Biochemist: The target is the branched-chain alpha-keto acid dehydrogenase subunit E2 from Thalassoglobus.

Target sequence: MTQDPFSEEIQQVTVPDLGTENRPVSLVNWLVSPDAKVIAGERIAELLVDSTLFHLESEHNGRLKKYLVPSGVEVQTGDFIAEIEVEKAEEY

Starting antibody Fv, numbered sequentially along each chain: VH: EVQLVESGGGLVQPGGSLRLSCAASGFTVSDYDMTWVRQAPGKGLEWVSYIQKGRGWTYYADSVKGRFTISRDNSKNTLYLQMNSLRAEDTAVYYCARGSPEGYSFFFDVWGQGTLVTVSS VL: DIQMTQSPSSLSASVGDRVTITCQASQDIRNMLNWYQQKPGKAPKLLIYDISKLHTGVPSRFSGSGSGTDFTFTISSLQPEDIATYYCQQTLFVPFTFGQGTKVEIK

Predicted complex (target, then binder):
Amino acid sequence: MTQDPFSEEIQQVTVPDLGTENRPVSLVNWLVSPDAKVIAGERIAELLVDSTLFHLESEHNGRLKKYLVPSGVEVQTGDFIAEIEVEKAEEY
Amino acid sequence: EVQLVESGGGLVQPGGSLRLSCAASGFTVSDYDMTWVRQAPGKGLEWVSYIQKGRGWTYYADSVKGRFTISRDNSKNTLYLQMNSLRAEDTAVYYCARGSPEGYSFFFDVWGQGTLVTVSS
Amino acid sequence: DIQMTQSPSSLSASVGDRVTITCQASQDIRNMLNWYQQKPGKAPKLLIYDISKLHTGVPSRFSGSGSGTDFTFTISSLQPEDIATYYCQQTLFVPFTFGQGTKVEIK
């Protein structure tokens, strides 16, 4: 093994393509706090397009490290909005 | 030395316009989120506007939305606040402030000295 | 908008006293709560961010605690140079709102 087994991977969370073309997406609420543990599939934010609410889910087990944008702002598809510290278990 | 210096305040009539400048030294403005905060005489702090580093997305308090525009000129290392359709309630000392250099930051760690804007007939 | 309510609006205390200021948010703001000090005629200065983390160079007599909607700022032993107005600020939701301030004076 050539890697540091205690290294943690940071993954960026992006606004997904919601099929809304270039219409503005609002990040209306964060559902988990910074430094909170998250599991894959857990709802982490609420995104609003027009009158339709979408739940953004974590793709990883790990820890929400920080928000990159506050609640109540407009974002676009592909914007980075959070960082997740992915906890990878490595077998010896 | 890291420093912010505001200028451009003054006396203006209601409905008038004014542009505030915030000159930065000791750091590059485009590397940081930047903000404007105001304080009416004898009153508390009120957040006014915010510009995100990178894409430069802007956010405004409802009380100024549509009337004020935050911007920056990276070649001059300067932040601006264009204030239009000024009202008496916009009378305040206006501060610019800097966010953290490492990623997104919602706290403001470096502040200028402020510049006074007075809106009166 | 999130309303931030500080208590008290002002207080007077002696050098060496423990001073406590509270801040209440109108809804859950997670840990997104900062404290600023503003001395007369000066710009605000960041003291504490994310509830309890001291900004670089801030004396250890300053501390913060709380969660969710109820937060506390403490000066463990008031010093003459601590005469100022103190503000809490939430930064979870735009607009980023400040409390109305707490003026601290020496008796």
């Amino acid at each position: 093994m050539t890697q540091d087994p205690f290294s943690e991977e940071i993954q960026q969370v992006t606004v997904p393509d919601l099929g809304t073309e270039n219409r503005p997406v609002s990040l209306v609420n964060w559902l988990v706090s910074p430094d909170a543990k998250v599991i894959a599939g857990e709802r982490i934010a609420e995104l609003l397009v027009d009158s339709t609410l979408f739940h953004l889910e974590s793709e990883h087990n790990g820890r929400l490290k920080k928000y990159l944008v506050p609640s109540g702002v407009e974002v676009q598809t592909g914007d980075f909005i959070a960082e997740i510290e992915v906890e990878k278990a490595e077998e010896y | 030395e890291v420093q912010l210096v505001e200028s451009g305040g003054g006396l203006v009539q209601p409905g008038g316009s004014l542009r505030l400048s915030c000159a930065a030294s000791g750091f590059t403005v485009s590397d940081y989120d930047m903000t404007w905060v105001r304080q009416a005489p004898g009153k508390g702090l009120e957040w006014v506007s915010y510009i995100q580093k990178g894409r430069g997305w802007t956010y405004y308090a409802d009380s100024v939305k549509g009337r004020f525009t935050i911007s920056r000129d990276n070649s001059k290392n300067t932040l601006y606040l264009q204030m239009n359709s000024l009202r008496a309630e916009d009378t305040a000392v206006y501060y610019c402030a800097r966010g953290s250099p490492e990623g997104y930051s919602f706290f403001f760690d470096v502040w200028g000295q402020g510049t006074l804007v007075t809106v009166s007939s | 908008d999130i309303q931030m309510t500080q208590s008290p609006s002002s207080l007077s205390a002696s050098v060496g006293d423990r001073v406590t200021i509270t801040c209440q948010a109108s809804q859950d703001i997670r840990n997104m709560l900062n404290w600023y000090q503003q001395k007369p005629g000066k710009a605000p200065k960041l003291l504490i961010y994310d509830i309890s983390k001291l900004h670089t160079g801030v004396p250890s007599r300053f501390s913060g605690s709380g969660s969710g909607t109820d937060f506390t700022f403490t000066i463990s032993s008031l010093q003459p140079e601590d005469i100022a107005t103190y503000y809490c600020q939430q930064t979870l939701f735009v607009p980023f709102t400040f409390g109305q301030g707490t003026k601290v004076e020496i008796k």

Structural biologist: Every structure and binding outcome here is a computer prediction, not a measurement.

Biochemist: The first step makes heavy-chain W to Y at position 57 and light-chain F to E at position 93. What happens?

Structural biologist: Predicted binding is stronger, and this becomes the current lead. In CDR-H2, tryptophan rests against target Q76, whereas tyrosine lies against D79. In CDR-L3, glutamate keeps phenylalanine's contact with target S71 and adds a hydrogen bond to it. More polar side chains may suit these polar loops, though neither substitution can be credited alone.

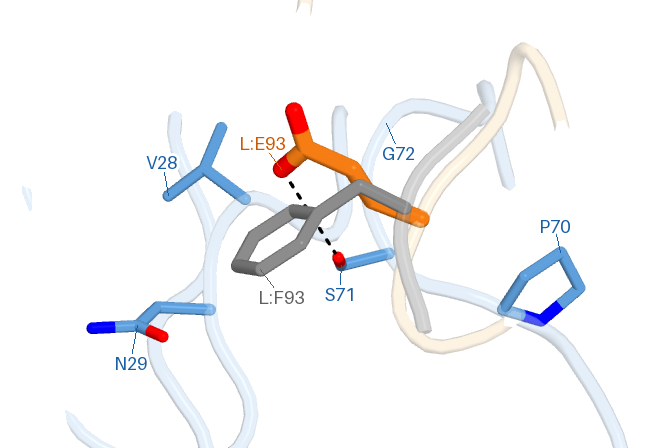
Light-chain F to E at position 93 near target P70, S71 and G72, with the old side chain gray, the new one orange and target residues blue. The close-ups each come from a single predicted structure, whose polar contacts are dashed; some don't hold up in repeat predictions, and the text doesn't count them.

Biochemist: What about heavy-chain Y to R at position 104 with light-chain M to F at position 32?

Structural biologist: Predicted binding is far weaker, so both are dropped. In the current lead, the CDR-H3 tyrosine touches target P34 and K66 and hydrogen-bonds to D35, while the CDR-L1 methionine meets target Y67. The variant cannot be placed reliably, so charge repulsion from K66 and crowding at Y67 are only possibilities.

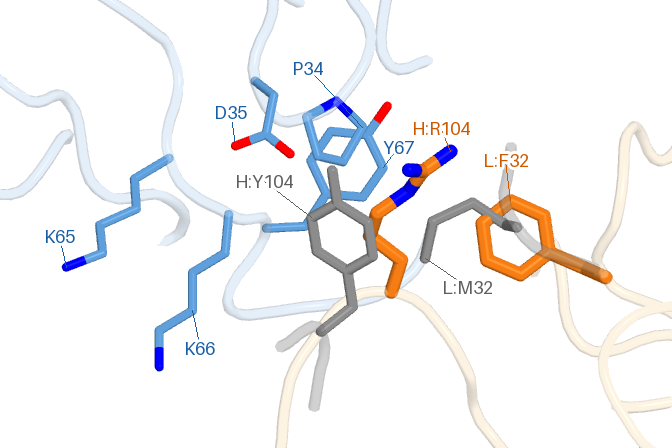
Heavy-chain Y to R at position 104 and light-chain M to F at position 32, near target P34, D35, K66 and Y67.

Biochemist: And heavy-chain Y to R at position 104 with light-chain V to P at position 94?

Structural biologist: Again predicted binding is much weaker, and the current lead stays. Besides replacing the tyrosine, this removes a CDR-L3 valine that nestles against target P70 and V73 and hydrogen-bonds to S71, backbone to backbone. Proline lacks an amide hydrogen and could disrupt that pairing, but there is no trustworthy structure to show it.

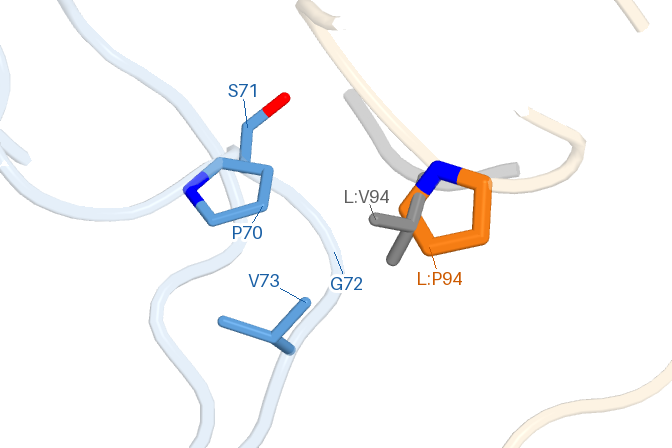
Light-chain V to P at position 94, near target P70, S71 and V73.

Biochemist: How do heavy-chain G to N at position 103 and light-chain T to V at position 91 fare?

Structural biologist: They give far weaker predicted binding and are discarded. The CDR-H3 glycine only grazes target K66, as the CDR-L3 threonine does target P70. Those contacts don't explain the loss, and the variant's placement is uncertain. Either original residue might help shape its loop.

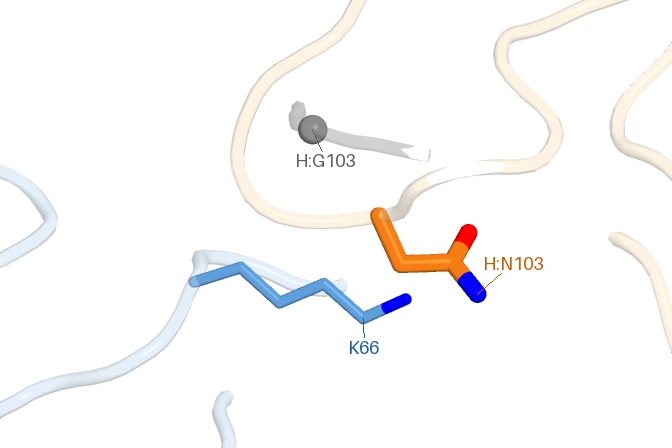
Heavy-chain G to N at position 103 near target K66, with the variant overlaid on the earlier pose.

Biochemist: Next is heavy-chain Y to W at position 104 with light-chain L to A at position 92.

Structural biologist: Predicted binding weakens sharply, so neither is kept. The CDR-L3 leucine leans on target Y67 while its backbone hydrogen-bonds to S71. With no dependable model of the variant complex, I can only suggest that alanine gives up packing, or that tryptophan fits poorly by target P34 and K66.

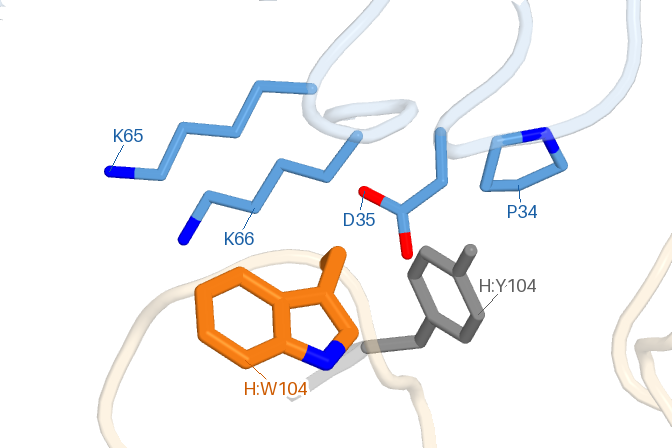
Heavy-chain Y to W at position 104 near target P34, D35 and K66, with the variant overlaid on the earlier pose.

Biochemist: What does light-chain L to F at position 92 do alone?

Structural biologist: It strengthens predicted binding and joins the current lead. Phenylalanine retains the contact with target Y67 and the backbone pairing with S71. Another hydrogen bond to S71 goes, but the residue now also presses against target W30 and S71. The broader ring probably fills the space beside the target's aromatic side chains better than leucine.

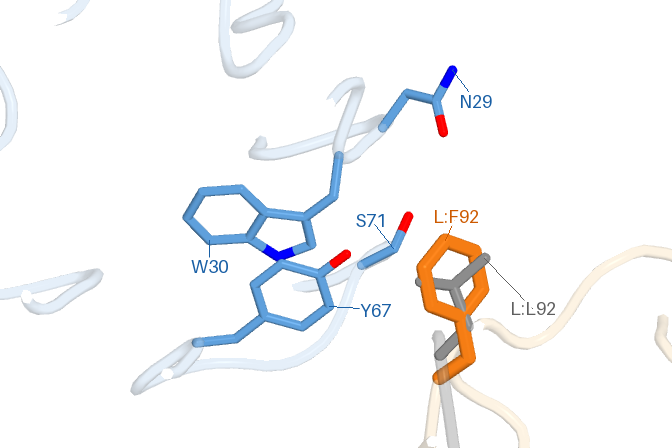
Light-chain L to F at position 92, near target W30, Y67 and S71.

Biochemist: And heavy-chain Y to F at position 104?

Structural biologist: Predicted binding is weaker, so tyrosine stays. In the current lead it now only brushes target K66 and Y67, whereas phenylalanine settles against K66. The chemical difference is just a hydroxyl, and these contacts don't show why removing it hurts.

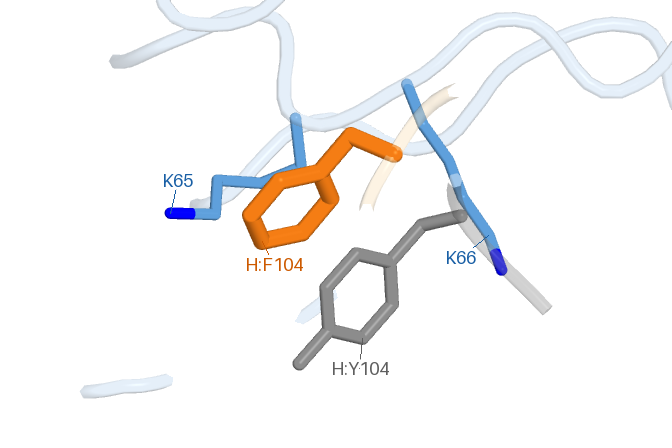
Heavy-chain Y to F at position 104 near target K65 and K66, with the old binder overlaid on the new pose.

Biochemist: What follows from light-chain E to S at position 93?

Structural biologist: Predicted binding is about the same, and glutamate remains. Serine still touches target S71 and hydrogen-bonds to it, which glutamate no longer does in the current lead. Hydrogen bonds also appear from heavy-chain Q52 to target L68's backbone and from light-chain F92's backbone to S71. However, heavy-chain Y57 loses its hydrogen bond to target Q76, light-chain R30 leaves target P34, and heavy-chain K53 approaches the like-charged target K66. The gains and losses may cancel.

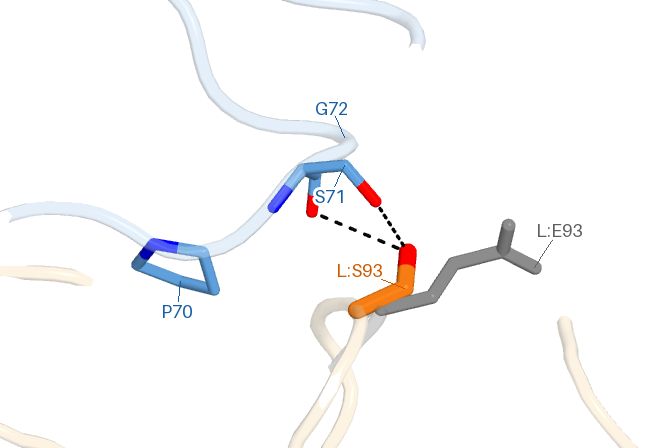
Light-chain E to S at position 93, near target P70, S71 and G72.

Biochemist: How about heavy-chain Q to R at position 52 with heavy-chain F to L at position 106?

Structural biologist: That pair is set aside, with much weaker predicted binding. The CDR-H3 phenylalanine spreads across target L68, V69 and P70, while leucine makes no lasting contact. In CDR-H2, arginine reaches V69 more fully than glutamine does. Uncovering the hydrophobic patch is a likely cause, although the added charge could also matter.

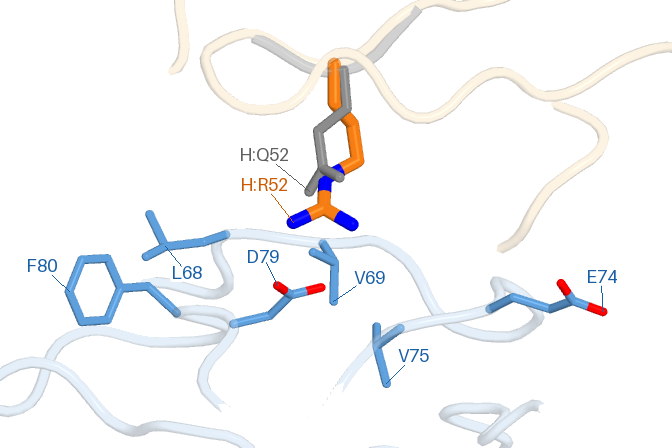
Heavy-chain Q to R at position 52 near target L68 and V69, with the old binder overlaid on the new pose.

Biochemist: The next step makes light-chain R to N at position 30 and light-chain E to Q at position 93.

Structural biologist: Predicted binding comes out weaker, and the current lead holds. In CDR-L1, asparagine preserves arginine's hydrogen bond to the target W30 backbone and its contact with S33, trading contact with P34 for a hydrogen bond to Y67. Glutamine merely skims target V28 and S71, although light-chain F92's backbone gains a hydrogen bond to S71. Looser packing may outweigh the new bonds.

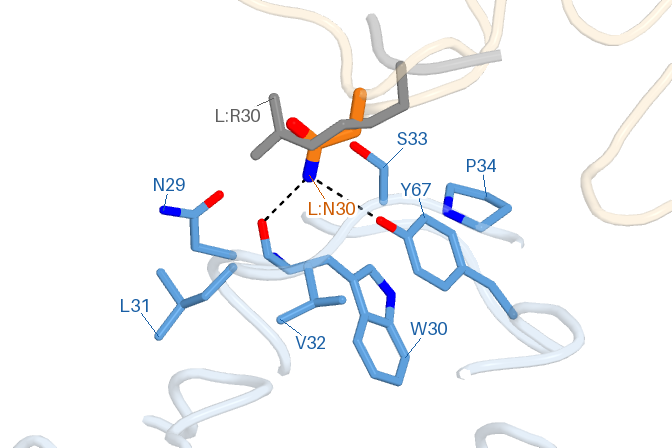
Light-chain R to N at position 30, near target W30, S33, P34 and Y67.

Biochemist: What of heavy-chain Y to W at position 57 with light-chain E to I at position 93?

Structural biologist: Predicted binding is far weaker, so neither carries forward. Tryptophan still lies against target Q76 but lacks tyrosine's hydrogen bond to it. Isoleucine touches target S71 as glutamate does, and light-chain R30 loses target P34. This fits the preference for polar groups suggested earlier, without separating the two positions.

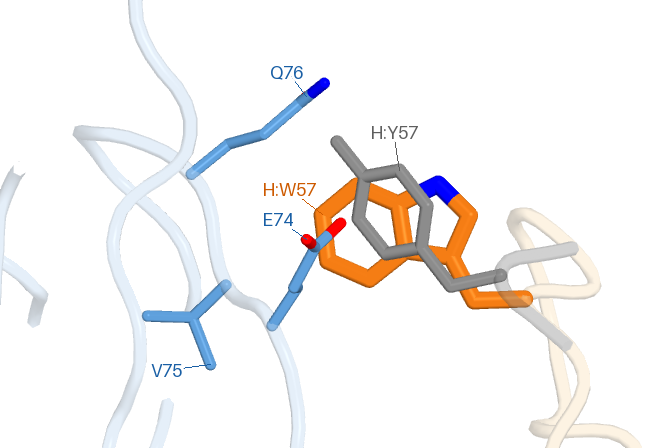
Heavy-chain Y to W at position 57, near target E74, V75 and Q76.

Biochemist: And heavy-chain Y to H at position 57 with light-chain E to Y at position 93?

Structural biologist: They weaken predicted binding and are dropped. Histidine scarcely reaches target Q76 and D79, losing the hydrogen bond to Q76. The new tyrosine covers target G72 as well as S71, and light-chain R30 again loses target P34. Histidine may be too short, though either substitution could be responsible.

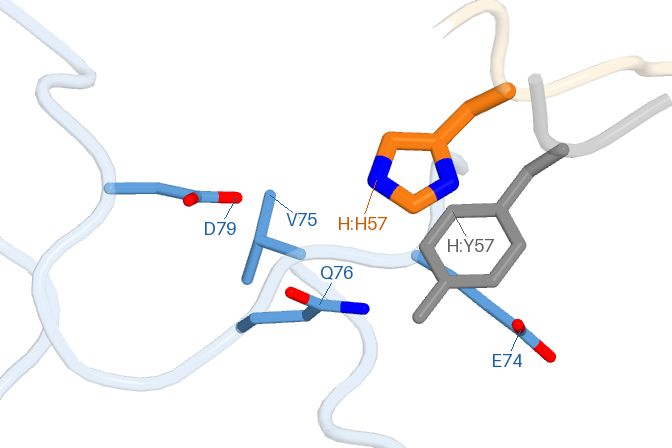
Heavy-chain Y to H at position 57, near target Q76 and D79.

Biochemist: What happens with heavy-chain Y to I at position 104 and light-chain D to E at position 50?

Structural biologist: Predicted binding is essentially unchanged, and the current lead stays. Isoleucine, like tyrosine, only grazes target K66, and neither acid in CDR-L2 engages the target consistently. So tyrosine seems dispensable in this pairing, and the contacts leave phenylalanine's poorer showing unexplained.

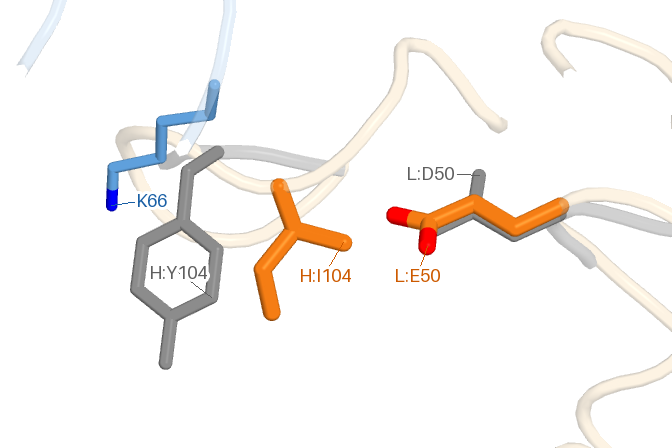
Heavy-chain Y to I at position 104 and light-chain D to E at position 50, with target K66 and the old binder overlaid on the new pose.

Biochemist: Next come heavy-chain F to V at position 106 and light-chain R to V at position 30.

Structural biologist: Predicted binding becomes much weaker, and both are rejected. They remove the ring covering target L68, V69 and P70, and the arginine reaching target W30, S33 and P34. Valine may be too short for either role, but the variant's pose is too uncertain to tell.

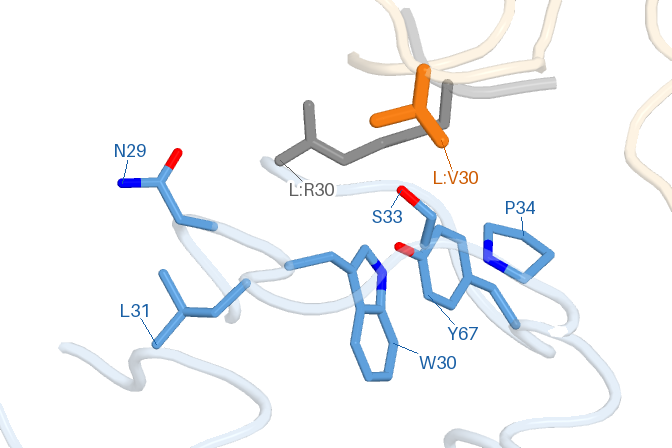
Light-chain R to V at position 30, near target W30, S33 and P34.

Biochemist: And light-chain R to S at position 30 by itself?

Structural biologist: That alone makes predicted binding far weaker, so arginine stays. No reliable complex emerges. Both arginine and asparagine hydrogen-bond to the target W30 backbone and touch S33, and serine plausibly lacks the reach to do so.

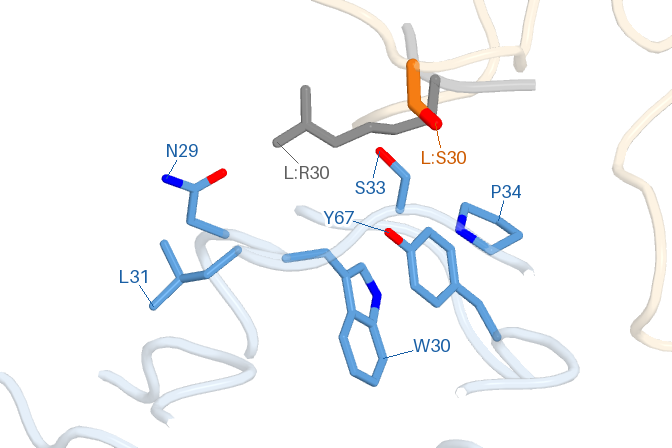
Light-chain R to S at position 30, near target W30, S33 and P34.

Biochemist: What about heavy-chain R to K at position 55 with heavy-chain F to G at position 107?

Structural biologist: Predicted binding is far stronger, and both enter the current lead. In CDR-H2, lysine keeps arginine's salt bridge with target D79 but gives up its hydrogen bond to Q76. Position 107, in CDR-H3, has no persistent target contact before or after. Light-chain R30 shifts its packing from target P34 to L31. These contacts don't account for so large a gain. Glycine might let CDR-H3 settle more comfortably, but neither substitution is tested alone.

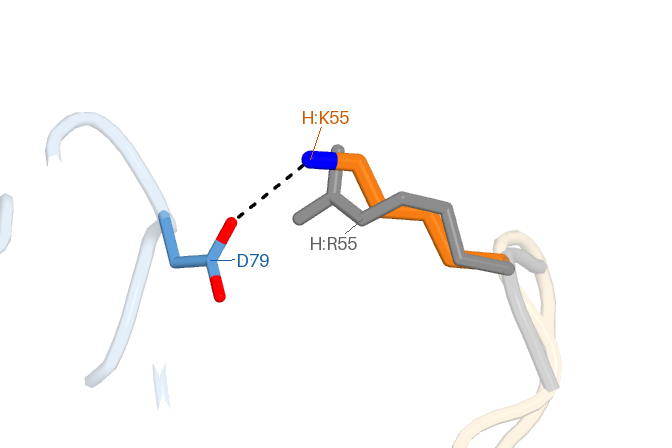
Heavy-chain R to K at position 55 near target D79, with the old binder overlaid on the new pose.

Biochemist: How does light-chain M to F at position 32 fare alone?

Structural biologist: Predicted binding is much weaker, so methionine is retained. Phenylalanine keeps the contact with target Y67 and adds P34. Meanwhile heavy-chain Y104 moves from target P34 and K66 to V69, heavy-chain F106 loses target Y67, and heavy-chain K53 nears the positive charge of target K66. The rigid ring seems to displace CDR-H3 where flexible methionine leaves it room.

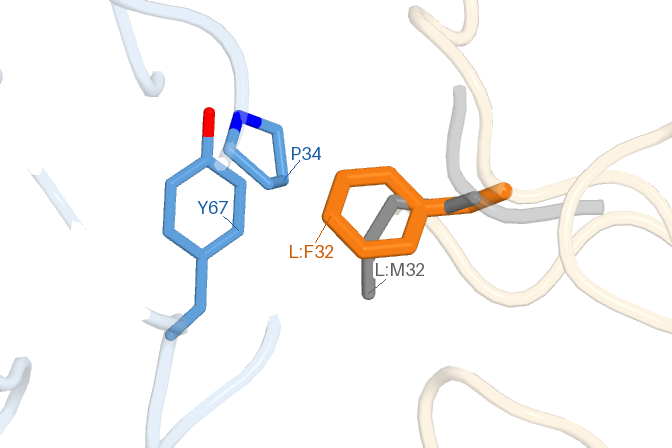
Light-chain M to F at position 32, near target P34 and Y67.

Biochemist: Which design is best overall?

Structural biologist: The current lead, whose predicted binding is far stronger than the starting design's and whose interface is modelled with confidence. Its heavy-chain substitutions are R to K at position 55, W to Y at position 57 and F to G at position 107. Its light-chain substitutions are L to F at position 92 and F to E at position 93.

Final sequence: VH: EVQLVESGGGLVQPGGSLRLSCAASGFTVSDYDMTWVRQAPGKGLEWVSYIQKGKGYTYYADSVKGRFTISRDNSKNTLYLQMNSLRAEDTAVYYCARGSPEGYSFGFDVWGQGTLVTVSS VL: DIQMTQSPSSLSASVGDRVTITCQASQDIRNMLNWYQQKPGKAPKLLIYDISKLHTGVPSRFSGSGSGTDFTFTISSLQPEDIATYYCQQTFEVPFTFGQGTKVEIK

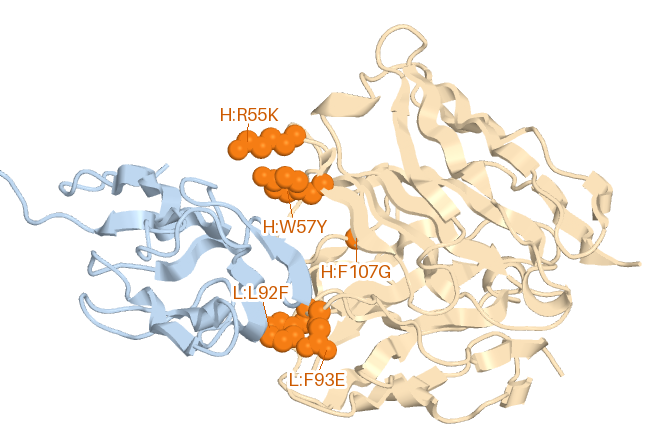
The whole final complex, with the target pale blue, the binder pale orange and side chains that differ from the start as orange spheres.

Biochemist: So what does this target want from a binder?

Structural biologist: The predictions favor hydrophobic cover over target Y67 through P70, supplied by the ring of heavy-chain F106. Light-chain F92 meets target W30 and Y67, and is the only gain traced to a single substitution. Flexible light-chain M32 also touches Y67, light-chain V94 and F96 sit against target P70, and the backbones of light-chain F92 and V94 pair with target S71.

Around that core, they favor polar groups with reach: light-chain R30 for the backbone of target W30 and L31, positive heavy-chain K55 for target D79, heavy-chain Y57 for target Q76 and D79, and heavy-chain Y59 for target V73 and the E74 backbone. Light-chain position 93 accepts glutamate or serine, and heavy-chain G107 is favored alongside K55.

They disfavor serine at light-chain position 30 and phenylalanine at light-chain position 32 or heavy-chain position 104. Less certainly, because the evidence comes from pairs, they argue against shrinking heavy-chain F106 or light-chain position 92, replacing heavy-chain Y57 or G103, putting arginine or tryptophan at heavy-chain position 104, and putting proline at light-chain position 94.